The target is the uncharacterized protein slr1764 from Synechocystis sp.

Target sequence: MLSLEKGQSLSLTKPDGSSIQKVRVGLSWDVASIGSNVDLDLFVVHKESKKVAFFNDKTAISGIKLSDDNLTGEGEGDDEFTELDATKTDDGDYYICVNIYDAKSRKQAFNLVNNAKATIYNNETNTALASYSITEDGGQNTGIIVAKLKDVGGSYEFTALGEYIVGDINEIAQVVFRK

Starting binder: SEEERRIRREAREVYERYGAEAAYEFLRERGVPAFAVAIIRDSDGNVRPYVYFENDSGFMLAFEYTEEELRRFFEENR

Here is the predicted structure of the unmutated complex.
Amino acid sequence: MLSLEKGQSLSLTKPDGSSIQKVRVGLSWDVASIGSNVDLDLFVVHKESKKVAFFNDKTAISGIKLSDDNLTGEGEGDDEFTELDATKTDDGDYYICVNIYDAKSRKQAFNLVNNAKATIYNNETNTALASYSITEDGGQNTGIIVAKLKDVGGSYEFTALGEYIVGDINEIAQVVFRK
Amino acid sequence: SEEERRIRREAREVYERYGAEAAYEFLRERGVPAFAVAIIRDSDGNVRPYVYFENDSGFMLAFEYTEEELRRFFEENR
């Protein structure tokens, strides 16, 4: 499995040159102190349509499905994930984002989060293809724009971003819309 | 496993001495076929293609290809 660095982009094909059309992006992390009630929420923003898929509307974007909270409890890797199906997504840029739920009132920030990692899978074969480990300290930020997937005509180009930000879901989405 | 570690080491030696296409055949003969092509673009704009090889137990290794080697790879795998 290849390791990506911040700013690198990845395109994937099958050996015959055909597209890998169904991907999954899984996120994993550790919380820095025992007993911390830090809730991280994955959400996806489609820049061009200004649609947001999040915990209250997990299928808001055609071709995008966010994980249920209970799916990762079976002892494997990722804490949350999103599936993307290029046969169903519209053109454009899909931003994979995370925020700390209720961070302001809980006085929480990404300095409490360690070992954050994104993993890209072929969702048809459940094969891990690449990962991006977020090594920068999150400091007092409350969200992160982890990566972008650009629909490139039946497949995706993944870009590792790792952009920390202060904001809730709505504030982060507005930043994405202005990109 | 011990056998997987041996195959990785020997495939690396074949790649270093005889090139990517020799390593491809070495791995295929041992039940480790190509399963994906990854094209990584660095922030500087440099493009680096890799071919992934996998056995029945999942991802095993990847080797960097030149542009010409990749073109021949796709021709042979169509």
């Amino acid at each position: 499995m290849l390791s990506l660095e911040k700013g690198q982009s990845l395109s994937l094909t099958k050996p015959d040159g055909s597209s890998i059309q169904k991907v999954r992006v899984g996120l994993s992390w550790d919380v820095a102190s025992i007993g911390s009630n830090v809730d991280l929420d994955l959400f996806v923003v489609h820049k061009e349509s200004k649609k947001v898929a999040f915990f209250n509307d997990k299928t808001a974007i055609s071709g995008i499905k966010l994980s249920d909270d209970n799916l990762t409890g079976e002892g494997e890797g990722d804490d949350e994930f999103t599936e993307l199906d290029a046969t169903k997504t519209d053109d454009g840029d899909y931003y994979i984002c995370v925020n700390i739920y209720d961070a302001k009132s809980r006085k929480q920030a990404f300095n409490l989060v360690n070992n954050a990692k994104a993993t890209i899978y072929n969702n048809e074969t459940n094969t891990a293809l690449a990962s991006y480990s977020i090594t920068e300290d999150g400091g007092q930020n409350t969200g992160i724009i982890v990566a972008k997937l650009k629909d490139v005509g039946g497949s995706y180009e993944f870009t590792a971003l790792g952009e920390y930000i202060v904001g809730d879901i709505n504030e982060i989405a507005q930043v994405v819309f202005r990109k | 496993s011990e056998e997987e570690r041996r195959i990785r080491r020997e495939a690396r030696e074949v790649y270093e001495r005889y090139g990517a296409e020799a390593a491809y055949e070495f791995l295929r003969e041992r039940g480790v076929p190509a399963f994906a092509v990854a094209i990584i673009r660095d922030s500087d704009g440099n493009v680096r293609p890799y071919v992934y090889f996998e056995n029945d137990s999942g991802f095993m290794l990847a080797f960097e290809y030149t542009e010409e080697e990749l073109r021949r790879f796709f021709e042979e795998n169509r």

All structures and verdicts on binding here come from computation, and none is measured.

Round 1 makes the replacement I40V, and predicted binding stays about the same. On the binder's first strand, Ile40 rests against target Leu2, Leu4 and Gln8. Valine, one carbon shorter, loses Leu2 at little apparent cost. The starting design is kept.

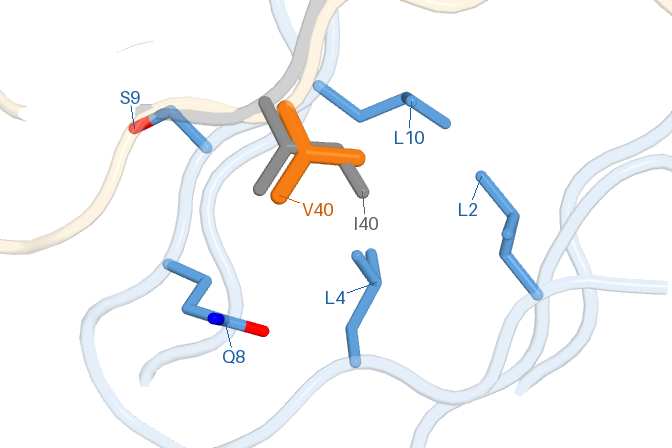
I40V beside target Leu2, Leu4 and Gln8, with the old side chain gray, the new one orange and target residues blue. In every panel, a dashed line is a polar contact in that particular model; the text follows the consensus of the predictions, so the two can differ.

Round 2 combines V14I, I39T, D42L and Y50F, and underperforms in silico. Binder Thr39 keeps the backbone hydrogen bond to target Ser11, Phe50 still meets target Leu2, and position 14 stays outside the interface. Leu42 touches target Gln8 but cannot reproduce aspartate's hydrogen bond, one possible cause of the decline.

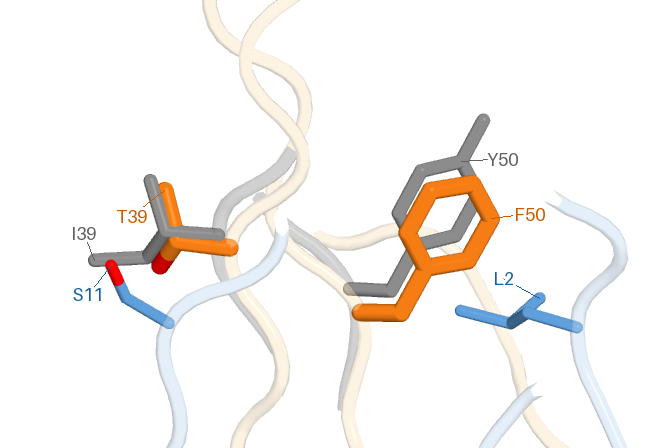
I39T and Y50F with target Leu2 and Ser11.

Round 3 tries V37L, which is predicted to bind far worse. This first-strand position keeps its backbone bond to target Thr13, but binder Phe74 loses target Pro15 and Gly17, and binder Asp42 loses its bond to target Gln8. Valine's compact, beta-branched shape suits a strand and may help seat the surrounding interface.

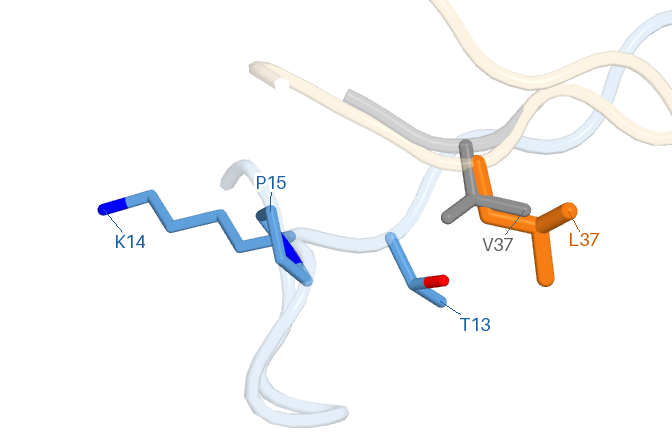
V37L near target Thr13, Lys14 and Pro15.

In round 4, R41T leaves the prediction essentially unchanged. Threonine preserves the first strand's backbone bond to target Ser9 and gives up the salt bridge to target Glu157, so that charge pair appears dispensable. The starting binder remains the best design so far.

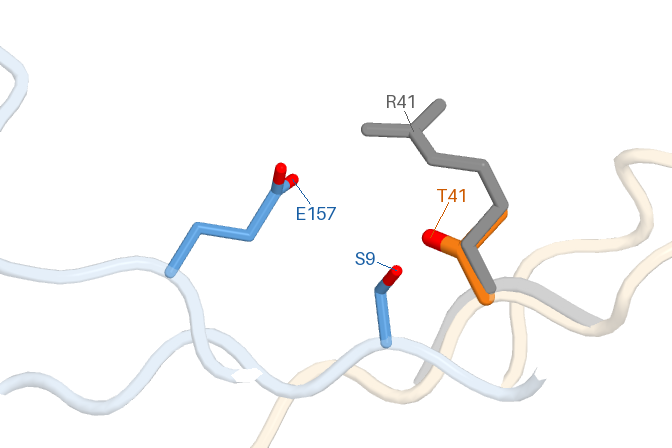
R41T with target Ser9 and Glu157.

Round 5 introduces S43E, Y52F and F73V, and outperforms the starting binder in silico. On the second strand, Phe52 trades tyrosine's hydrogen bonds to the backbone of target Leu2 and Leu129 for nonpolar contact with both leucines. Loop residue Glu43 lies against target Gly7, while Val73, in the third helix, only grazes target Pro15. Binder Met60 and Asn77 gain contact with target Thr127 and Asp16, respectively. No single replacement can be credited, and all three are carried forward.

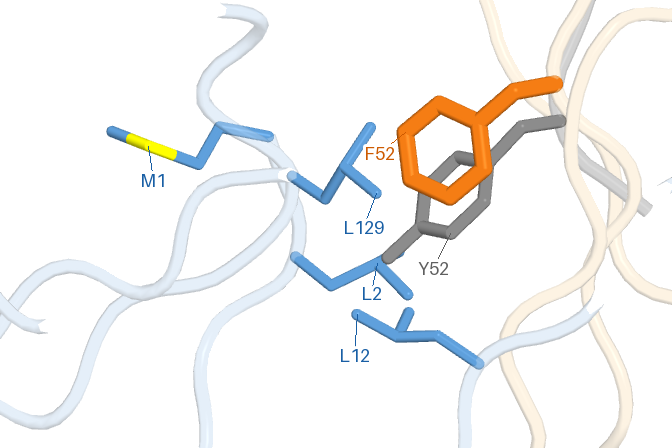
Y52F among target Leu2, Leu12 and Leu129.

With E43S, M60Q, A62E and F74R, round 6 is predicted to bind slightly better. Where binder Phe74 lay against target Pro15 and Gly17, arginine donates hydrogen bonds to target Thr13 and the backbone of Lys14 and Pro15, still touching Gly17. On the third strand, Gln60 exchanges contact with target Thr127 for a bond to the backbone of target Ala128, and Glu62 newly reaches target Met1 and Leu2, bonding to the Met1 backbone. The restored Ser43 only brushes target Gly7. The added polar contacts may explain the gain, and this becomes the best design so far.

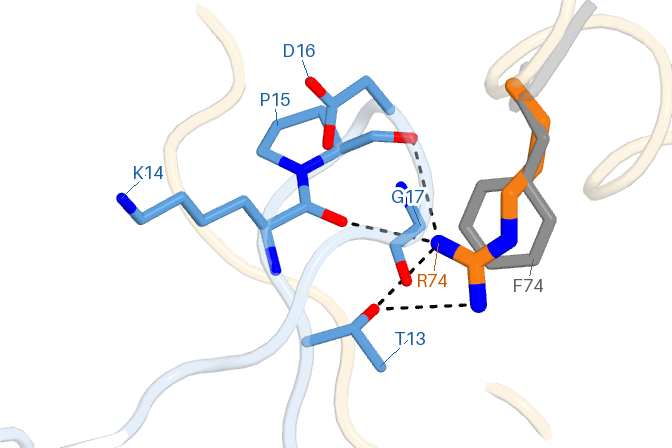
F74R beside target Thr13 through Gly17.

Round 7 applies V37S, Q60E and R74L, and underperforms by a wide margin in silico. Binder Ser37 adds a hydrogen bond to target Thr13, but Glu60 loses the bond to target Ala128, and Leu74 merely touches target Pro15. Neither glutamate nor leucine supplies its predecessor's hydrogen bond donors, a plausible cost.

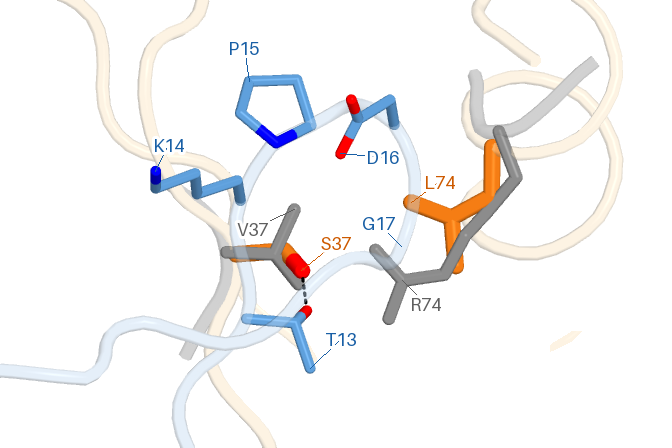
R74L and V37S with target Thr13 through Gly17.

Round 8 makes E54M, and predicted binding improves slightly. Glutamate at this second-strand position hardly reaches target Thr127, whereas methionine settles against it. A flexible, uncharged chain probably suits the threonine's methyl group better. Met54 joins the best design so far.

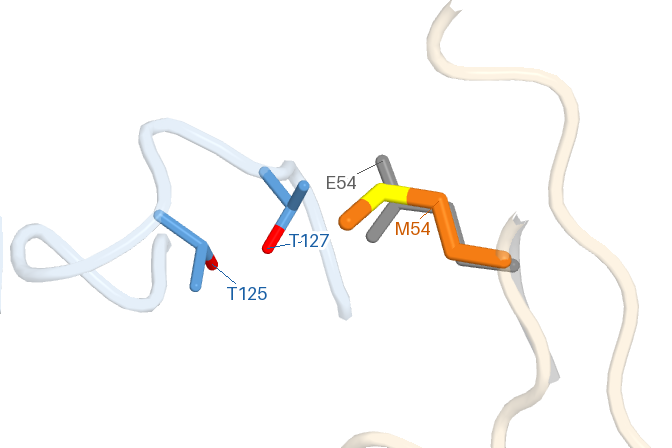
E54M near target Thr125 and Thr127.

Round 9 brings together V37Y, D42S, Y50V and R74S, and is predicted to bind much worse. Binder Ser42 still bonds to target Gln8, Val50 still meets target Leu2, and Tyr37 adds contact with target Pro15. Ser74, however, loses all of arginine's contacts, and binder Ala34 and Asn77 come away from Pro15. Lost reach at 74 and added bulk at 37 could both contribute.

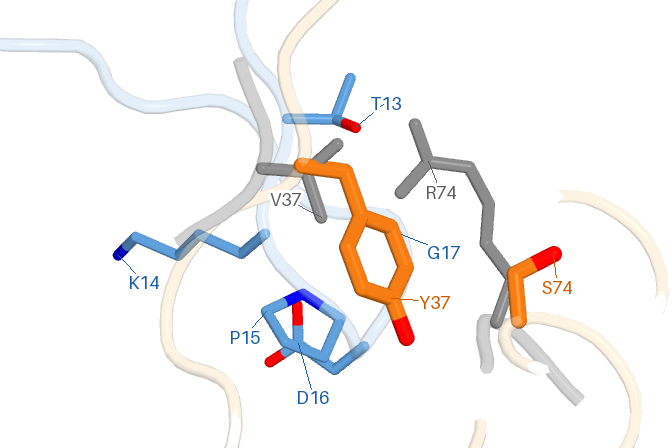
V37Y and R74S alongside target Thr13 through Gly17.

F52Y, M54T and N77W make up round 10, which falls far below the best design so far in silico. Binder Tyr52 regains a bond to the backbone of target Leu129, but the shorter Thr54 loses target Thr127. In the third helix, Trp77 keeps target Asp16 but not Pro15, and Arg74 loses target Lys14 and Gly17, perhaps disturbed by the bulky ring nearby.

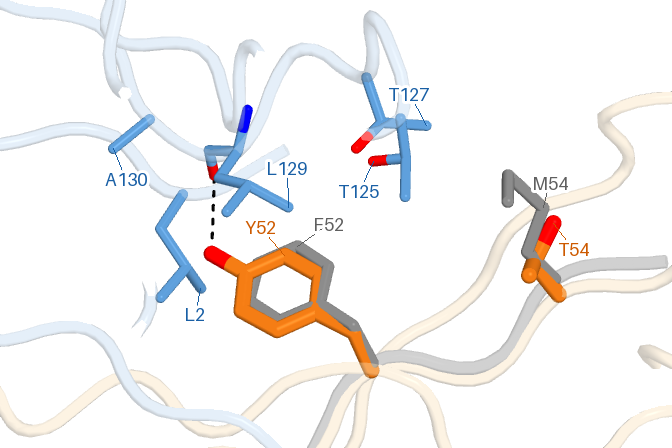
F52Y and M54T with target Leu2, Thr127 and Leu129.

Round 11 tests V73F, and the prediction holds level. The restored phenylalanine makes fuller contact with target Pro15, while binder Ala34 loses that proline and binder Arg74 and Asn77 lose target Asp16. These shifts may cancel out, and Val73 stays.

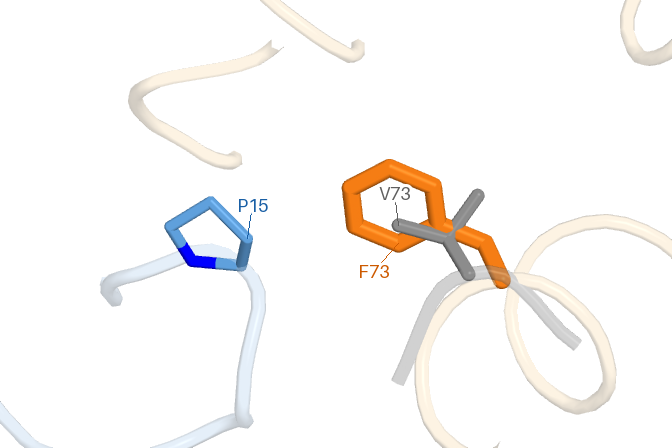
V73F beside target Pro15.

Round 12 makes A38H, M54K, E62V and R74T, and predicted binding is far worse. The model cannot place this binder reliably, so no new contacts are available to explain the result. Previously, binder Ala38 lightly touched target Leu2, Leu10, Ser11 and Leu12. Histidine might crowd that space, but the other replacements also remove side chains that met the target.

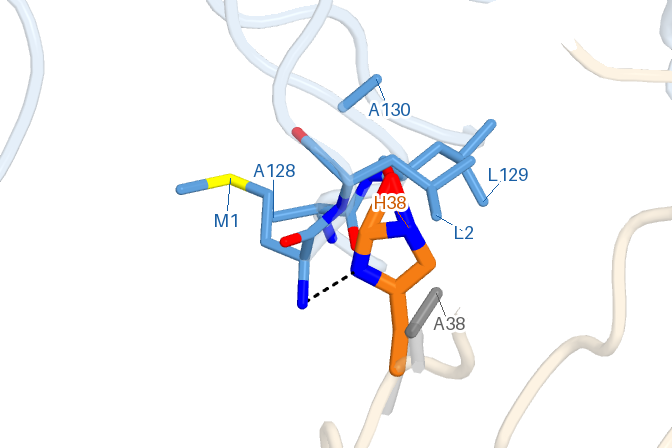
A38H near target Met1, Leu2 and Leu129, with the old binder overlaid on the new pose.

In round 13, I39M performs about as well in silico as the best design so far and is not adopted. Both residues form the backbone bond to target Ser11, suggesting that the main chain does the work here.

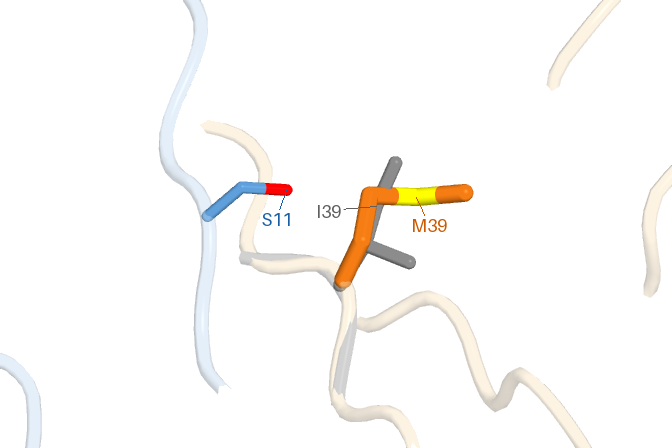
I39M with target Ser11.

Round 14 combines I40L, R41Y and E62Y, and is predicted to bind worse. Binder Leu40 swaps target Leu2 for Leu10, Tyr41 adds packing against target Ser9, and Tyr62 adds contact and a hydrogen bond with target Met1. These contacts do not readily explain the decline.

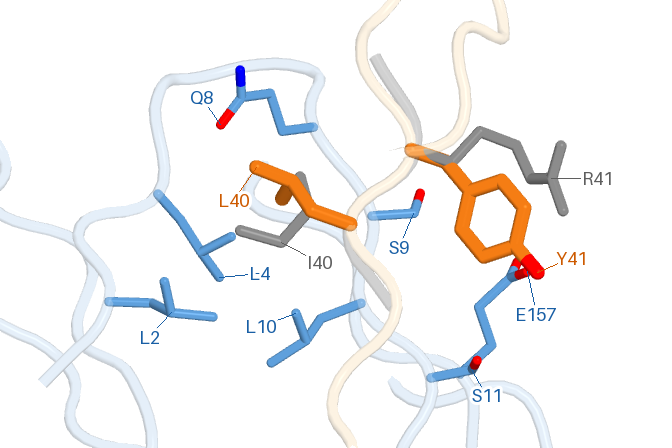
I40L and R41Y among target Leu2, Leu4, Gln8, Ser9 and Leu10.

F35Y, in round 15, makes no appreciable difference to predicted binding. On the first strand, Phe35 lies against target Thr127 and Leu129. Tyrosine instead touches target Thr125 and hydrogen bonds to Thr127, apparently an even trade. Phe35 is retained.

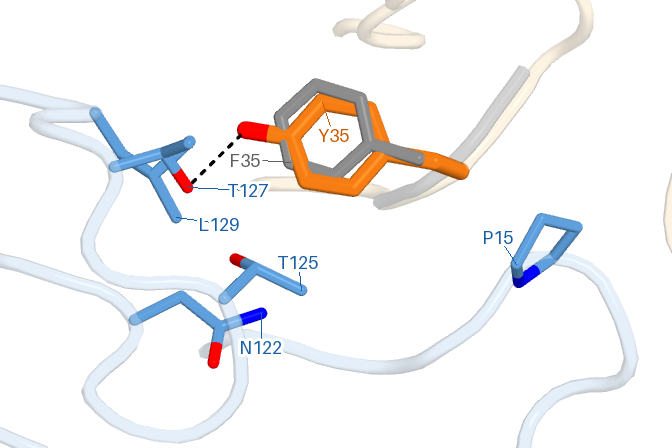
F35Y near target Thr125, Thr127 and Leu129.

Round 16 applies V37S, I40V, V73L and R74L, and underperforms heavily in silico. Binder Ser37 adds hydrogen bonding to target Thr13, Val40 loses target Leu2, and Leu73 makes no lasting contact. Leu74 touches target Pro15 without arginine's bonds. Since I40V alone was neutral, suspicion falls on V37S and R74L, the pair shared with round 7.

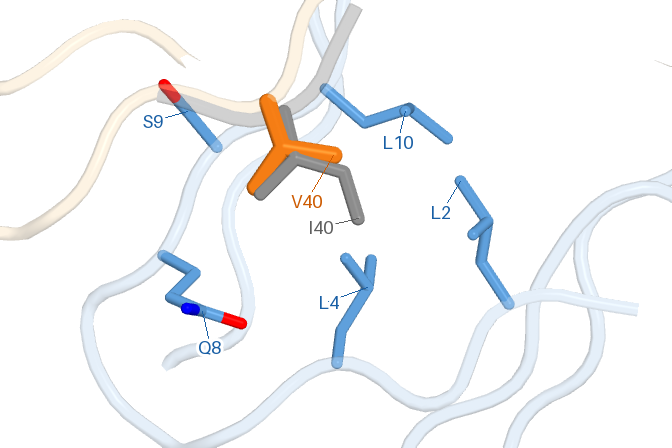
I40V with target Leu2, Leu4 and Gln8.

The best design overall comes from round 8. It carries Y52F, E54M, M60Q, A62E, F73V and F74R, and is predicted to bind far better than the starting binder, with a confidently modelled interface.

Final sequence: SEEERRIRREAREVYERYGAEAAYEFLRERGVPAFAVAIIRDSDGNVRPYVFFMNDSGFQLEFEYTEEELRRVREENR

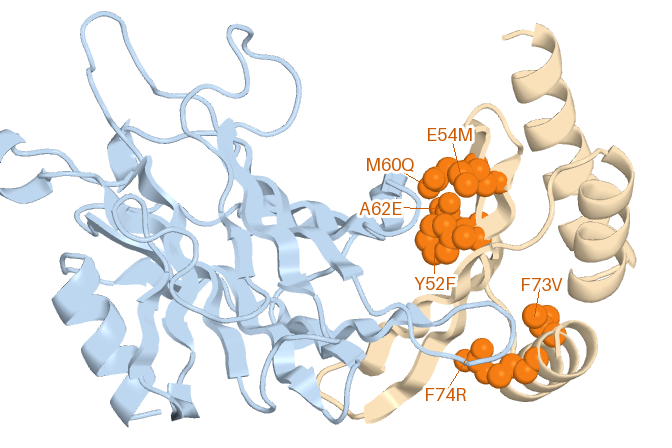
The final complex, with the target pale blue, the binder pale orange and side chains that differ from the start as orange spheres.

The predictions favor a binder strand whose positions 37, 39 and 41 pair with the backbone of target Thr13, Ser11 and Ser9. Position 39 tolerates methionine and 41 threonine, but 37 appears to want valine: every alternative tried accompanies a large predicted loss, although only leucine is tested alone.

Around that strand, they favor nonpolar packing from binder Ile40, Tyr50 and Phe52 near target Leu2, and from binder Phe35 and Met54 near target Thr127, with positions 35 and 52 also covering target Leu129. Only Met54 shows a predicted gain in isolation. Polar groups belong where they find partners: binder Asp42 at target Gln8, Gln60 at the backbone of target Ala128, and the long donor Arg74 at target Thr13 through Pro15. The predictions argue against replacing Val37 and, less certainly because other changes always accompany it, against giving up Arg74 for a short or nonpolar side chain.